Biochemist: What is the target, and what are we starting from?

Structural biologist: It is a putative iron-only hydrogenase system regulator from Bacillota, and the sequence may be only one domain of it. The binder is an antibody Fv, with a heavy chain (H:) and a light chain (L:), numbered straight along each chain rather than by an antibody scheme.

Target sequence: MKNVAIMAIIVENRDSVEKINSILHEYREFIIGRMGLPYNEKNISIISIILDAPKDKIDELSAKIGEIQHVKSNTLY

Starting antibody: VH: QVQLVQSGAEVKKPGSSVKVSCKASGGSSGFVDLSWVRQAPGQGLEWMGGIDELRDTANYAQKFQGRVTITADESTSTAYMELSSLRSEDTAVYYCAREDWLMKASDFWGQGTLVTVSS VL: DIQMTQSPSSLSASVGDRVTITCRASQSVYNYLNWYQQKPGKAPKLLIYAADFLQSGVPSRFSGSGSGTDFTLTISSLQPEDFATYYCQQSRGLPLTFGQGTKVEIK

Predicted starting complex, target first:
């Protein structure tokens, strides 16, 4: 059973951006939308990912992103 | 580190077509979107179109709509730009460039392909 | 389409000079403004993205500023390797569009 979800990601260190992009690519079959916005006033990058995936895959991705230092994320199901 | 290697220079007659290839290598495991940009002799840079890896779709500048086709073959990591109905003003260096969707910028460029259209 | 206008079209400067190039968009591009350097016979090279983020490997004498419609590239102390043509580009929307370029020459 697949769920639609949105994952918000705030990147506070741009060294993490390449790692995030690599992880997201592993889950590309489940990603139906994406947006990235560098926000120089706060020295952060804002990422929004729209997912359509089994819940265990969404949870798996969320855990991988959550392991990255200087990254805040939250997923709305 | 990403490298983009383009096919060699071509000389074409007016009314014909050209297909330029762009092979990505040494790349990261992340998304790879591509743009095609041309530069006529002594002139500035002009975006022609690009391809979105996530949606597997191409977008074109209106000026080239109907004459340009941009495609990609993921199995060979190669993108193609085909420009038809060539005119002398299409003489230019044609570049492929990687579009980083997070930076929203072209961070790696191919070496360029000179296409000369002469009667 | 969003038109990008650079000023000046060319300039002459000496090594050590502070150089400023401006770029104006016909409508707001927020911070989606990039700067590229191009030397003769070479592909463009990204210098600045998102208005003021320095690309990896680019010397700190390069800086960008601005938001909305008005943007500036600054080279704080011009070096011999900086003589090139500079292009701004908006990446807010399609089609992506470039300024006409600014050629920086040795005085």
């Amino acid at each position: 059973m697949k769920n639609v979800a949105i994952m918000a990601i705030i990147v506070e260190n741009r060294d993490s951006v390449e790692k995030i992009n690599s992880i997201l690519h592993e889950y590309r079959e489940f990603i139906i939308g994406r947006m990235g916005l560098p926000y120089n006033e706060k020295n952060i990058s804002i990422i929004s990912i729209i997912l359509d995936a089994p819940k265990d895959k969404i949870d798996e991705l969320s855990a991988k992103i959550g392991e990255i230092q200087h990254v805040k994320s939250n997923t709305l199901y | 580190q990403v490298q983009l290697v383009q096919s060699g220079a071509e000389v074409k007659k007016p009314g014909s077509s050209v297909k330029v290839s762009c092979k990505a290598s040494g790349g990261s495991s992340g998304f790879v979107d591509l743009s095609w940009v041309r530069q006529a002799p002594g002139q500035g840079l002009e975006w022609m179109g690009g391809i979105d890896e996530l949606r597997d779709t191409a977008n074109y500048a209106q000026k080239f709509q109907g004459r340009v086709t941009i495609t990609a073959d993921e199995s060979t990591s190669t993108a193609y730009m085909e420009l038809s109905s060539l005119r002398s003003e299409d003489t230019a260096v044609y570049y492929c460039a990687r579009e980083d969707w997070l930076m929203k910028a072209s961070d790696f460029w191919g070496q360029g392909t000179l296409v000369t259209v002469s009667s | 389409d969003i038109q990008m206008t650079q000023s000046p079209s060319s300039l002459s400067a000496s090594v050590g000079d502070r150089v400023t190039i401006t770029c104006r968009a016909s409508q707001s591009v927020y911070n989606y403004l990039n700067w590229y350097q191009q030397k003769p016979g070479k592909a463009p090279k990204l210098l600045i993205y998102a208005a003021d983020f320095l690309q990896s490997g680019v010397p700190s004498r390069f800086s960008g500023s601005g938001s909305g419609t008005d943007f500036t590239l600054t080279i704080s102390s011009l070096q011999p390797e900086d003589f090139a043509t500079y292009y701004c580009q908006q990446s807010r929307g399609l089609p992506l569009t470039f300024g006409q370029g600014t050629k920086v020459e040795i005085k």

Biochemist: What does the site look like?

Structural biologist: One helix supplies Arg14, Val17, Glu18, Asn21, Ser22, Leu24, His25 and Arg28. Beside it lie strand residues from Ile32 to Pro38, then Asn43, Ser45, Ile47 and Ile49, with Ile31 and Asn40 in loops. So there is a basic patch around Arg28 and Arg34, a greasy surface around Val17, Leu37 and Ile47, and an acidic spot at Glu18. All the structures here, and every verdict of better or worse, come from computation; nothing has been measured.

Biochemist: Take H:Gly30Pro/L:Ala50Arg. H:Gly30, in CDR-H1, only grazes Asn21, Ser22 and His25. L:Ala50, in CDR-L2, sits against Pro38, and its backbone hydrogen-bonds to Asn40. True or false: this pair would cost the binder some of its predicted binding.

Structural biologist: True, binding is predicted to be lost, so the baseline stays. H:Pro30 has no lasting contact. L:Arg50 still touches Pro38 and its side chain reaches the backbone of Gly36, but the bond to Asn40 goes. Elsewhere H:Asp52 loses its salt bridge with Arg34, which may matter more. The two substitutions can't be separated.

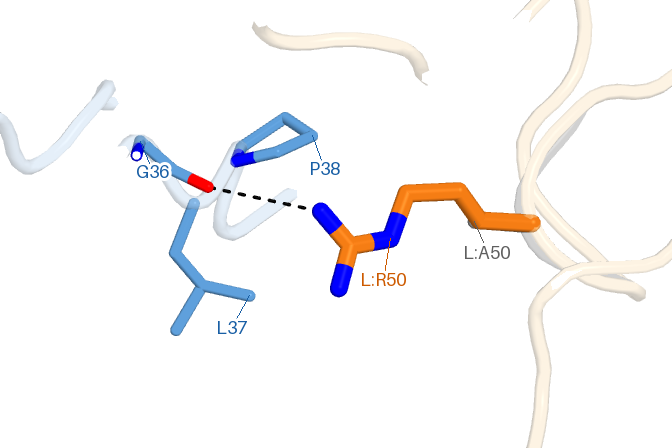
L:Ala50Arg, with the old binder laid onto the new pose: old side chain gray, new one orange, target residues Gly36, Leu37 and Pro38 blue. The close-ups each come from a single predicted structure, whose polar contacts are dashed; the text follows the consensus of the predictions, so the two can differ.

Biochemist: Next, H:Asp100Asn in CDR-H3. H:Asp100 makes no steady contact with the target. Does the binder bind better, by prediction, with asparagine there?

Structural biologist: No, about the same, and the baseline is unchanged. H:Asn100 just brushes Glu18. Swapping a charged side chain for a neutral one of similar size is a mild change at a position that was doing little, which probably explains the flat result.

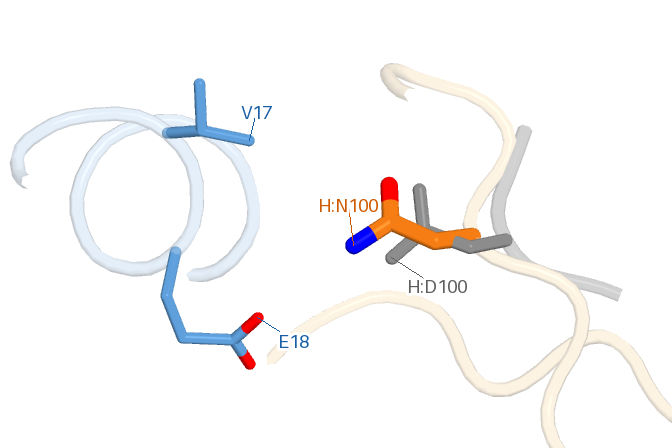
H:Asp100Asn beside target residues Val17 and Glu18.

Biochemist: Now H:Phe31Ile/H:Lys104Gly. H:Phe31, in CDR-H1, lies against Leu24, His25, Arg28, Ile31 and Arg34. H:Lys104, in CDR-H3, has a glancing contact with Gly36. Is this variant expected to bind more tightly or more loosely than the baseline?

Structural biologist: More loosely, so the baseline holds. Neither new residue is placed reliably in the model, so its contacts can't be read. Isoleucine has no aromatic ring to spread over that surface, which may contribute, but the lysine changed too.

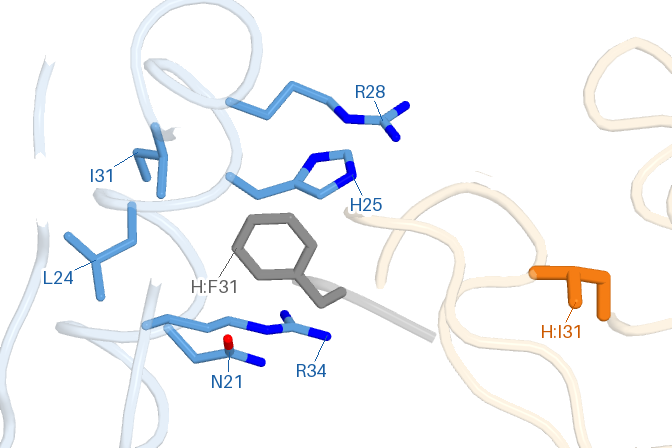
H:Phe31Ile, the variant laid onto the earlier design's pose, with target residues Asn21, Leu24, His25, Arg28, Ile31 and Arg34.

Biochemist: H:Leu102Ile/L:Asn31Ser. H:Leu102, in CDR-H3, touches Val17, Asn21 and Ile47. The side chain of L:Asn31, in CDR-L1, hydrogen-bonds to the backbone of Pro38. True or false: this would cost the binder some predicted binding.

Structural biologist: False; it is predicted to gain, and this variant becomes the baseline. H:Ile102 keeps Val17 and Ile47, while L:Ser31 only skims Asn40. H:Trp101 now reaches Ile47 and L:Tyr32 reaches Pro38. Those added nonpolar contacts may outweigh the lost hydrogen bond, though neither substitution earns the credit alone.

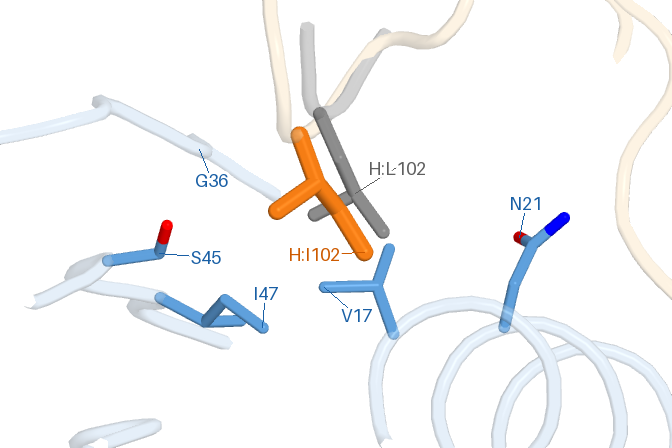
H:Leu102Ile near target residues Val17, Asn21, Gly36, Ser45 and Ile47.

Biochemist: On that baseline, H:Met103Leu. H:Met103, in CDR-H3, rests on Val17. Does the computed binding improve with leucine?

Structural biologist: Yes, it improves, and H:Leu103 is carried forward. It touches the same Val17, so the contact list doesn't explain the gain. One possibility is that leucine, being less flexible than methionine, gives up less freedom on binding.

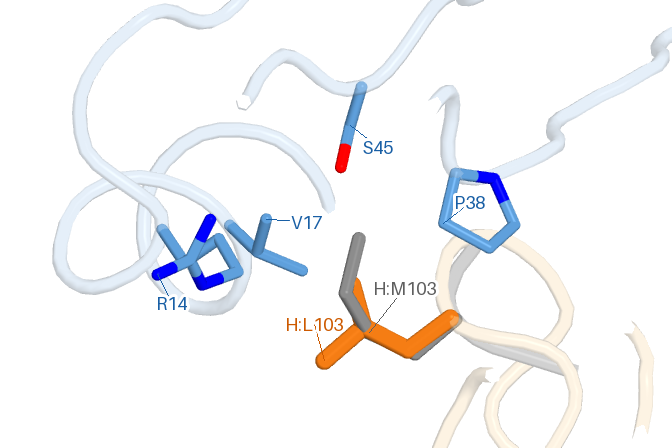
H:Met103Leu near target residues Arg14, Val17, Pro38 and Ser45.

Biochemist: Back to position 100, with H:Asp100Arg. In the current baseline H:Asp100 sits near Glu18, negative facing negative. Is arginine predicted to bind more tightly or more loosely?

Structural biologist: Far more loosely; the baseline stays. H:Arg100 does form a salt bridge with Glu18, as charge would suggest. Yet H:Phe31 loses its backbone bond to Asn21 and H:Glu53 its bond to His25. The large side chain may disturb the neighboring loops, but the contacts don't settle it.

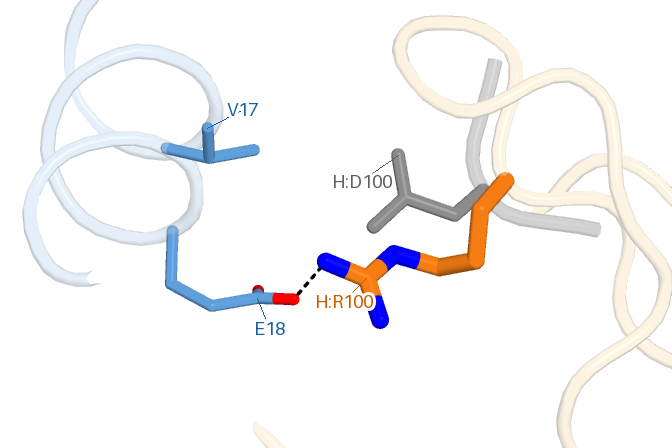
H:Asp100Arg beside target residues Val17 and Glu18.

Biochemist: H:Ser29Leu/H:Phe31Tyr, both in CDR-H1. H:Ser29 hydrogen-bonds to Ser22, and through its backbone to His25. H:Phe31 bonds through its backbone to Asn21 and covers Asn21, Leu24, His25, Arg28 and Arg34. True or false: the pair would cost predicted binding.

Structural biologist: True, and the loss is large, so the baseline remains. H:Leu29 finds no steady partner, and H:Tyr31 keeps only Leu24 and His25. Leucine can't replace serine's polar contact, a likely part of the loss. How much is due to tyrosine is unknown.

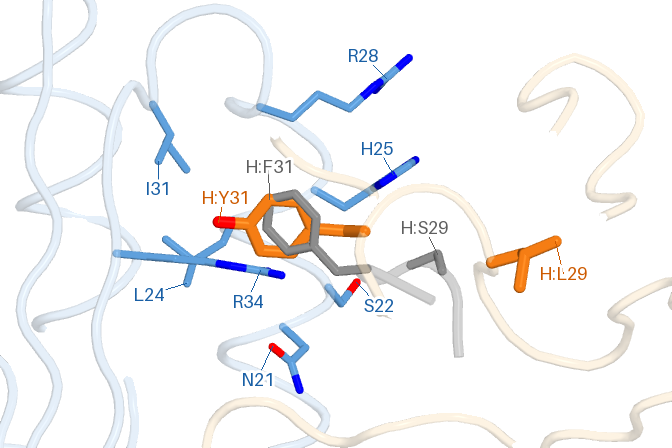
H:Phe31Tyr and H:Ser29Leu near target residues Asn21, Ser22, Leu24, His25, Arg28, Ile31 and Arg34.

Biochemist: H:Ser28Thr/H:Glu53Asp. H:Ser28, in CDR-H1, has no steady contact; H:Glu53, in CDR-H2, hydrogen-bonds to His25. Does the binder bind better, in the model, with these two?

Structural biologist: Yes, better, and both are kept in the new baseline. H:Thr28 merely grazes Glu18. H:Asp53 gives up His25 but forms a salt bridge with Arg28, plus a backbone hydrogen bond to it. Pairing an acid with that arginine is a sensible reason for the gain, though threonine came along.

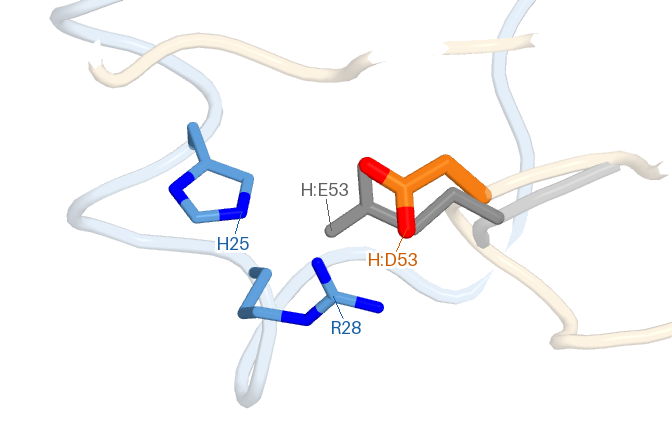
H:Glu53Asp with target residues His25 and Arg28.

Biochemist: H:Lys104Asn/L:Phe53Ile. H:Lys104 lies against Pro38. L:Phe53, in CDR-L2, touches Arg14, Asn40 and Asn43. Is the variant predicted to be tighter or looser than the baseline?

Structural biologist: Neither; it comes out about level, and the baseline stands. H:Asn104's side chain bonds to the backbone of Gly36, and L:Ile53 touches Arg14, Pro38 and Asn40. Against that, H:Ile102 loses its backbone pairing with Leu37. Gains and losses may simply cancel.

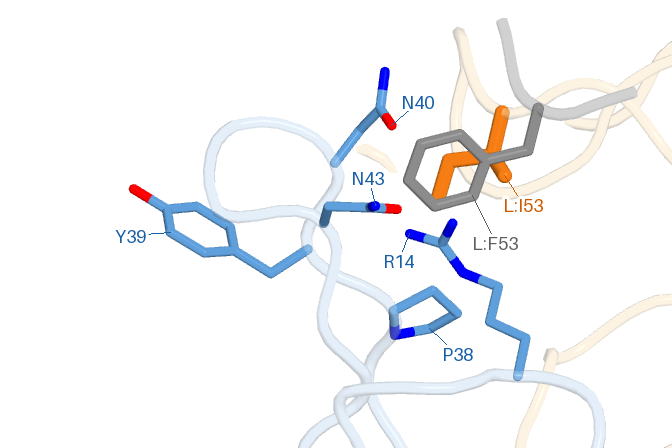
L:Phe53Ile near target residues Arg14, Pro38, Tyr39, Asn40 and Asn43.

Biochemist: And L:Phe53Ile alone, starting from the same contacts with Arg14, Asn40 and Asn43? True or false: it would cost predicted binding.

Structural biologist: False; binding is predicted to hold at about the same level, and the baseline is unchanged. L:Ile53 keeps only Asn40. Giving up the ring costs little here, perhaps because its neighbors are mostly polar.

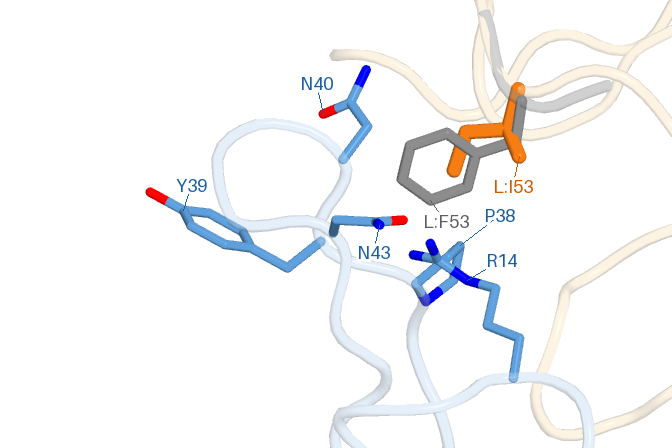
L:Phe53Ile alone, with target residues Arg14, Pro38, Tyr39, Asn40 and Asn43.

Biochemist: H:Ser29Pro/H:Phe31Leu. The old residues are as before: H:Ser29 bonded to Ser22 and His25, H:Phe31 spread from Asn21 to Arg34. Is the predicted binding better?

Structural biologist: No, far worse, and the baseline stays. H:Pro29 keeps a backbone hydrogen bond to Ser22 but loses His25. H:Leu31 holds His25, Arg28 and Arg34 but drops Asn21 and Leu24. Leucine has no ring to cover the whole patch, a plausible contributor, but the two changes remain entangled.

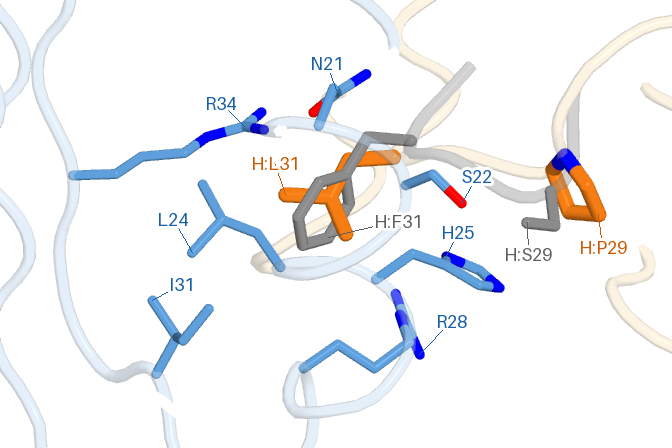
H:Phe31Leu and H:Ser29Pro near target residues Asn21, Ser22, Leu24, His25, Arg28, Ile31 and Arg34.

Biochemist: H:Ser29Leu/H:Ile102Trp. H:Ser29 has those same bonds to Ser22 and His25; H:Ile102 touches Val17 and Ile47 and pairs backbone to backbone with Leu37. Tighter or looser, by prediction?

Structural biologist: Much looser; the baseline holds. H:Leu29 again has no steady contact. H:Trp102 touches more, namely Val17, Gly36, Ser45 and Ile47, but the pairing with Leu37 is gone and H:Trp101 slips off Leu24. Tryptophan may be too bulky here, though H:Leu29 could be to blame as well.

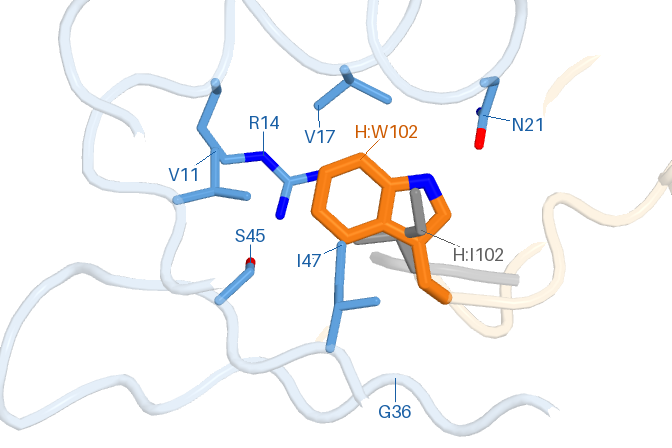
H:Ile102Trp near target residues Val11, Arg14, Val17, Asn21, Gly36, Ser45 and Ile47.

Biochemist: H:Phe31Ile by itself, on the current baseline, where the phenylalanine covers Asn21, Leu24, His25, Arg28 and Arg34. True or false: it would cost predicted binding.

Structural biologist: True, and heavily, so H:Phe31 stays. H:Ile31 touches only Leu24 and His25, and the backbone bond to Asn21 disappears. With nothing else changed, the loss belongs to this substitution. The smaller, ringless side chain probably can't cover the patch.

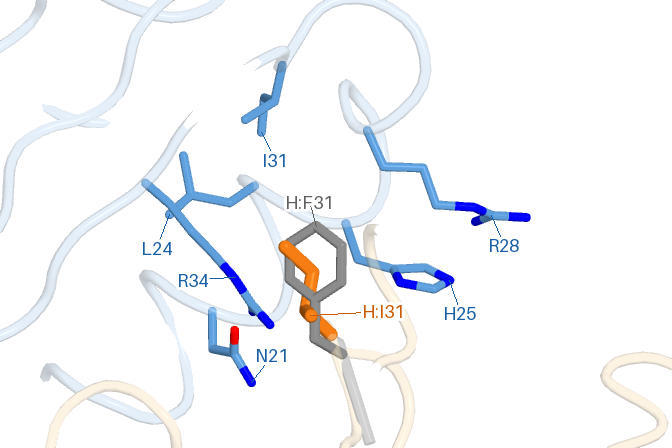
H:Phe31Ile alone, with target residues Asn21, Leu24, His25, Arg28, Ile31 and Arg34.

Biochemist: H:Leu54Phe/H:Trp101Val. H:Leu54, in CDR-H2, touches Ile31, Gly33 and Arg34. H:Trp101, in CDR-H3, hydrogen-bonds to Asn21 and covers Leu24, Arg34, Met35, Gly36 and Ile47. Does the model favor the pair?

Structural biologist: No, it is far worse, and the baseline is kept. H:Phe54 touches the same three residues as before, whereas H:Val101 retains only Arg34. Valine is small and can't make tryptophan's hydrogen bond, so it is the likelier culprit, though not a proven one.

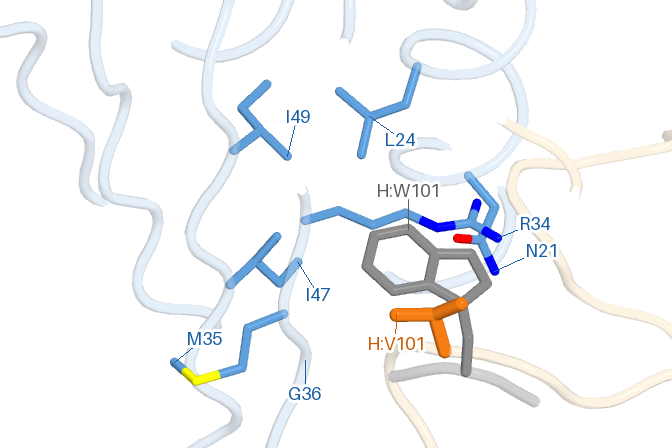
H:Trp101Val near target residues Asn21, Leu24, Arg34, Met35, Gly36, Ile47 and Ile49.

Biochemist: H:Arg55Asn/H:Asp100Asn. H:Arg55, in CDR-H2, just grazes Ile32, and H:Asp100 just grazes Val17. Tighter or looser than the baseline?

Structural biologist: Tighter, by prediction, and this variant is the new baseline. H:Asn55 has no steady contact; H:Asn100 brushes Val17 and Glu18. Removing a negative charge near Glu18 may help, but the same change alone was neutral in the starting design. H:Arg55Asn was never tried alone, so the credit stays shared.

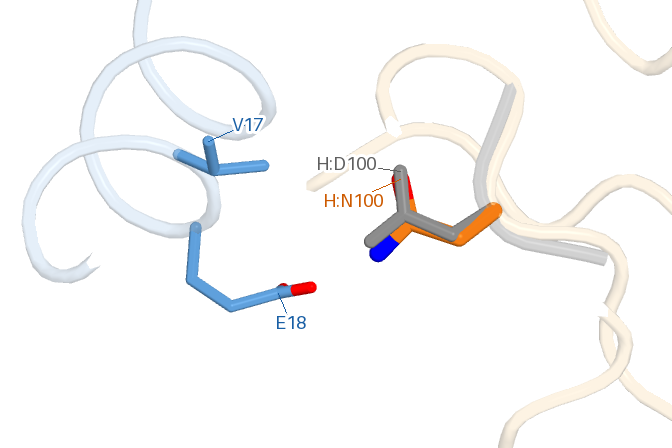
H:Asp100Asn beside target residues Val17 and Glu18, in the later baseline.

Biochemist: H:Trp101Glu, replacing the tryptophan that bonds to Asn21 and covers Leu24, Arg34, Met35, Gly36 and Ile47. True or false: this would cost predicted binding.

Structural biologist: True, and the drop is large; the baseline stays. The model can't place H:Glu101 reliably. A charged, ringless side chain suits a largely nonpolar surface poorly, and here no second substitution shares the blame.

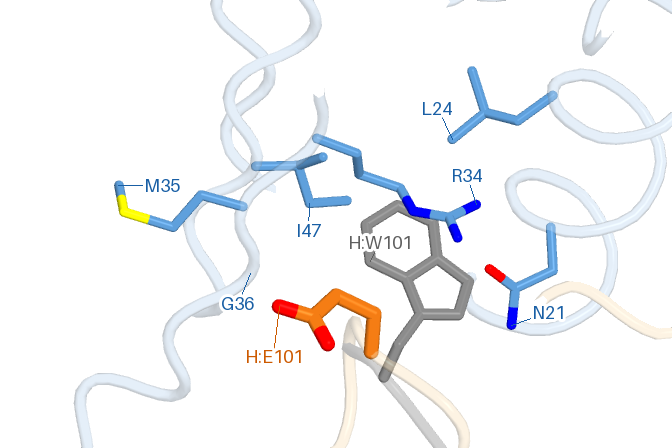
H:Trp101Glu near target residues Asn21, Leu24, Arg34, Met35, Gly36 and Ile47.

Biochemist: L:Asp52Ser/L:Phe53Ile, both in CDR-L2. L:Asp52 hydrogen-bonds to Asn40; L:Phe53 touches Arg14, Asn40 and Asn43. Is the computed binding better with both?

Structural biologist: Yes, better, and the pair is carried forward. L:Ser52 keeps the hydrogen bond to Asn40, and L:Ile53 rests on Asn40 too. Since L:Phe53Ile alone was neutral on an earlier baseline, serine or the combination may matter, but the contacts don't show why.

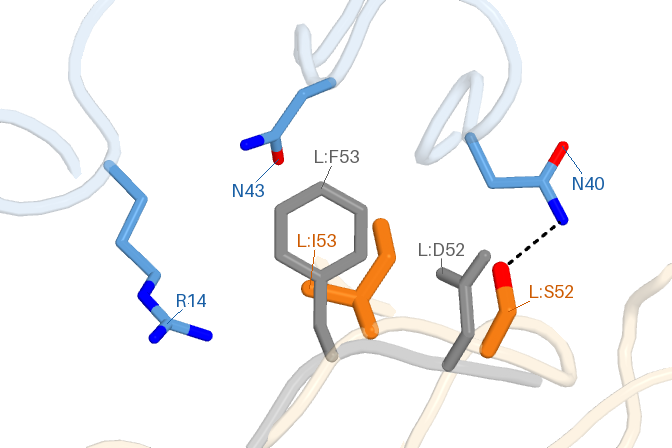
L:Phe53Ile and L:Asp52Ser near target residues Arg14, Asn40 and Asn43.

Biochemist: Which design stands at the end?

Structural biologist: That last variant is the overall best, predicted to bind far better than the starting antibody.

Final antibody: VH: QVQLVQSGAEVKKPGSSVKVSCKASGGTSGFVDLSWVRQAPGQGLEWMGGIDDLNDTANYAQKFQGRVTITADESTSTAYMELSSLRSEDTAVYYCARENWILKASDFWGQGTLVTVSS VL: DIQMTQSPSSLSASVGDRVTITCRASQSVYSYLNWYQQKPGKAPKLLIYAASILQSGVPSRFSGSGSGTDFTLTISSLQPEDFATYYCQQSRGLPLTFGQGTKVEIK

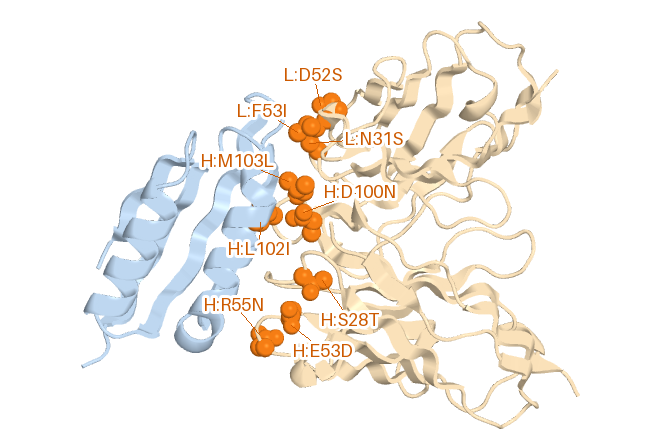
The whole final complex, target pale blue and binder pale orange, with side chains that differ from the start as orange spheres.

Biochemist: So what does this target want from a binder?

Structural biologist: The predictions favor a heavy chain that does most of the work. Position H:31 wants phenylalanine: isoleucine alone costs a lot, and leucine and tyrosine fared badly too, though each came with a change at H:29. H:101 wants tryptophan, a broad ring that can also hydrogen-bond to Asn21; avoid a charge there, and probably a small side chain.

Against Val17 and Ile47, compact aliphatics suit H:102 and H:103. Leucine at H:103 is a clear gain by itself, while isoleucine at H:102 arrived with a partner. Tryptophan at H:102 looks risky.

For Arg28 and Arg34, acids fit the charge: H:Asp33, H:Asp52, H:Asp53 and H:Glu74 all form salt bridges in the final model, though only H:53 was varied. Keep serine at H:29 for Ser22 and His25, with some doubt, since its replacements were never tested alone. At H:100, aspartate or asparagine is tolerated, but arginine is strongly disfavored despite its salt bridge with Glu18.

The light chain is more forgiving. Small residues serve at L:50 and L:52 beside Pro38 and Asn40, and L:53 accepts isoleucine as readily as phenylalanine. Arginine at L:50 looks unwise, but it was tried only alongside H:Gly30Pro.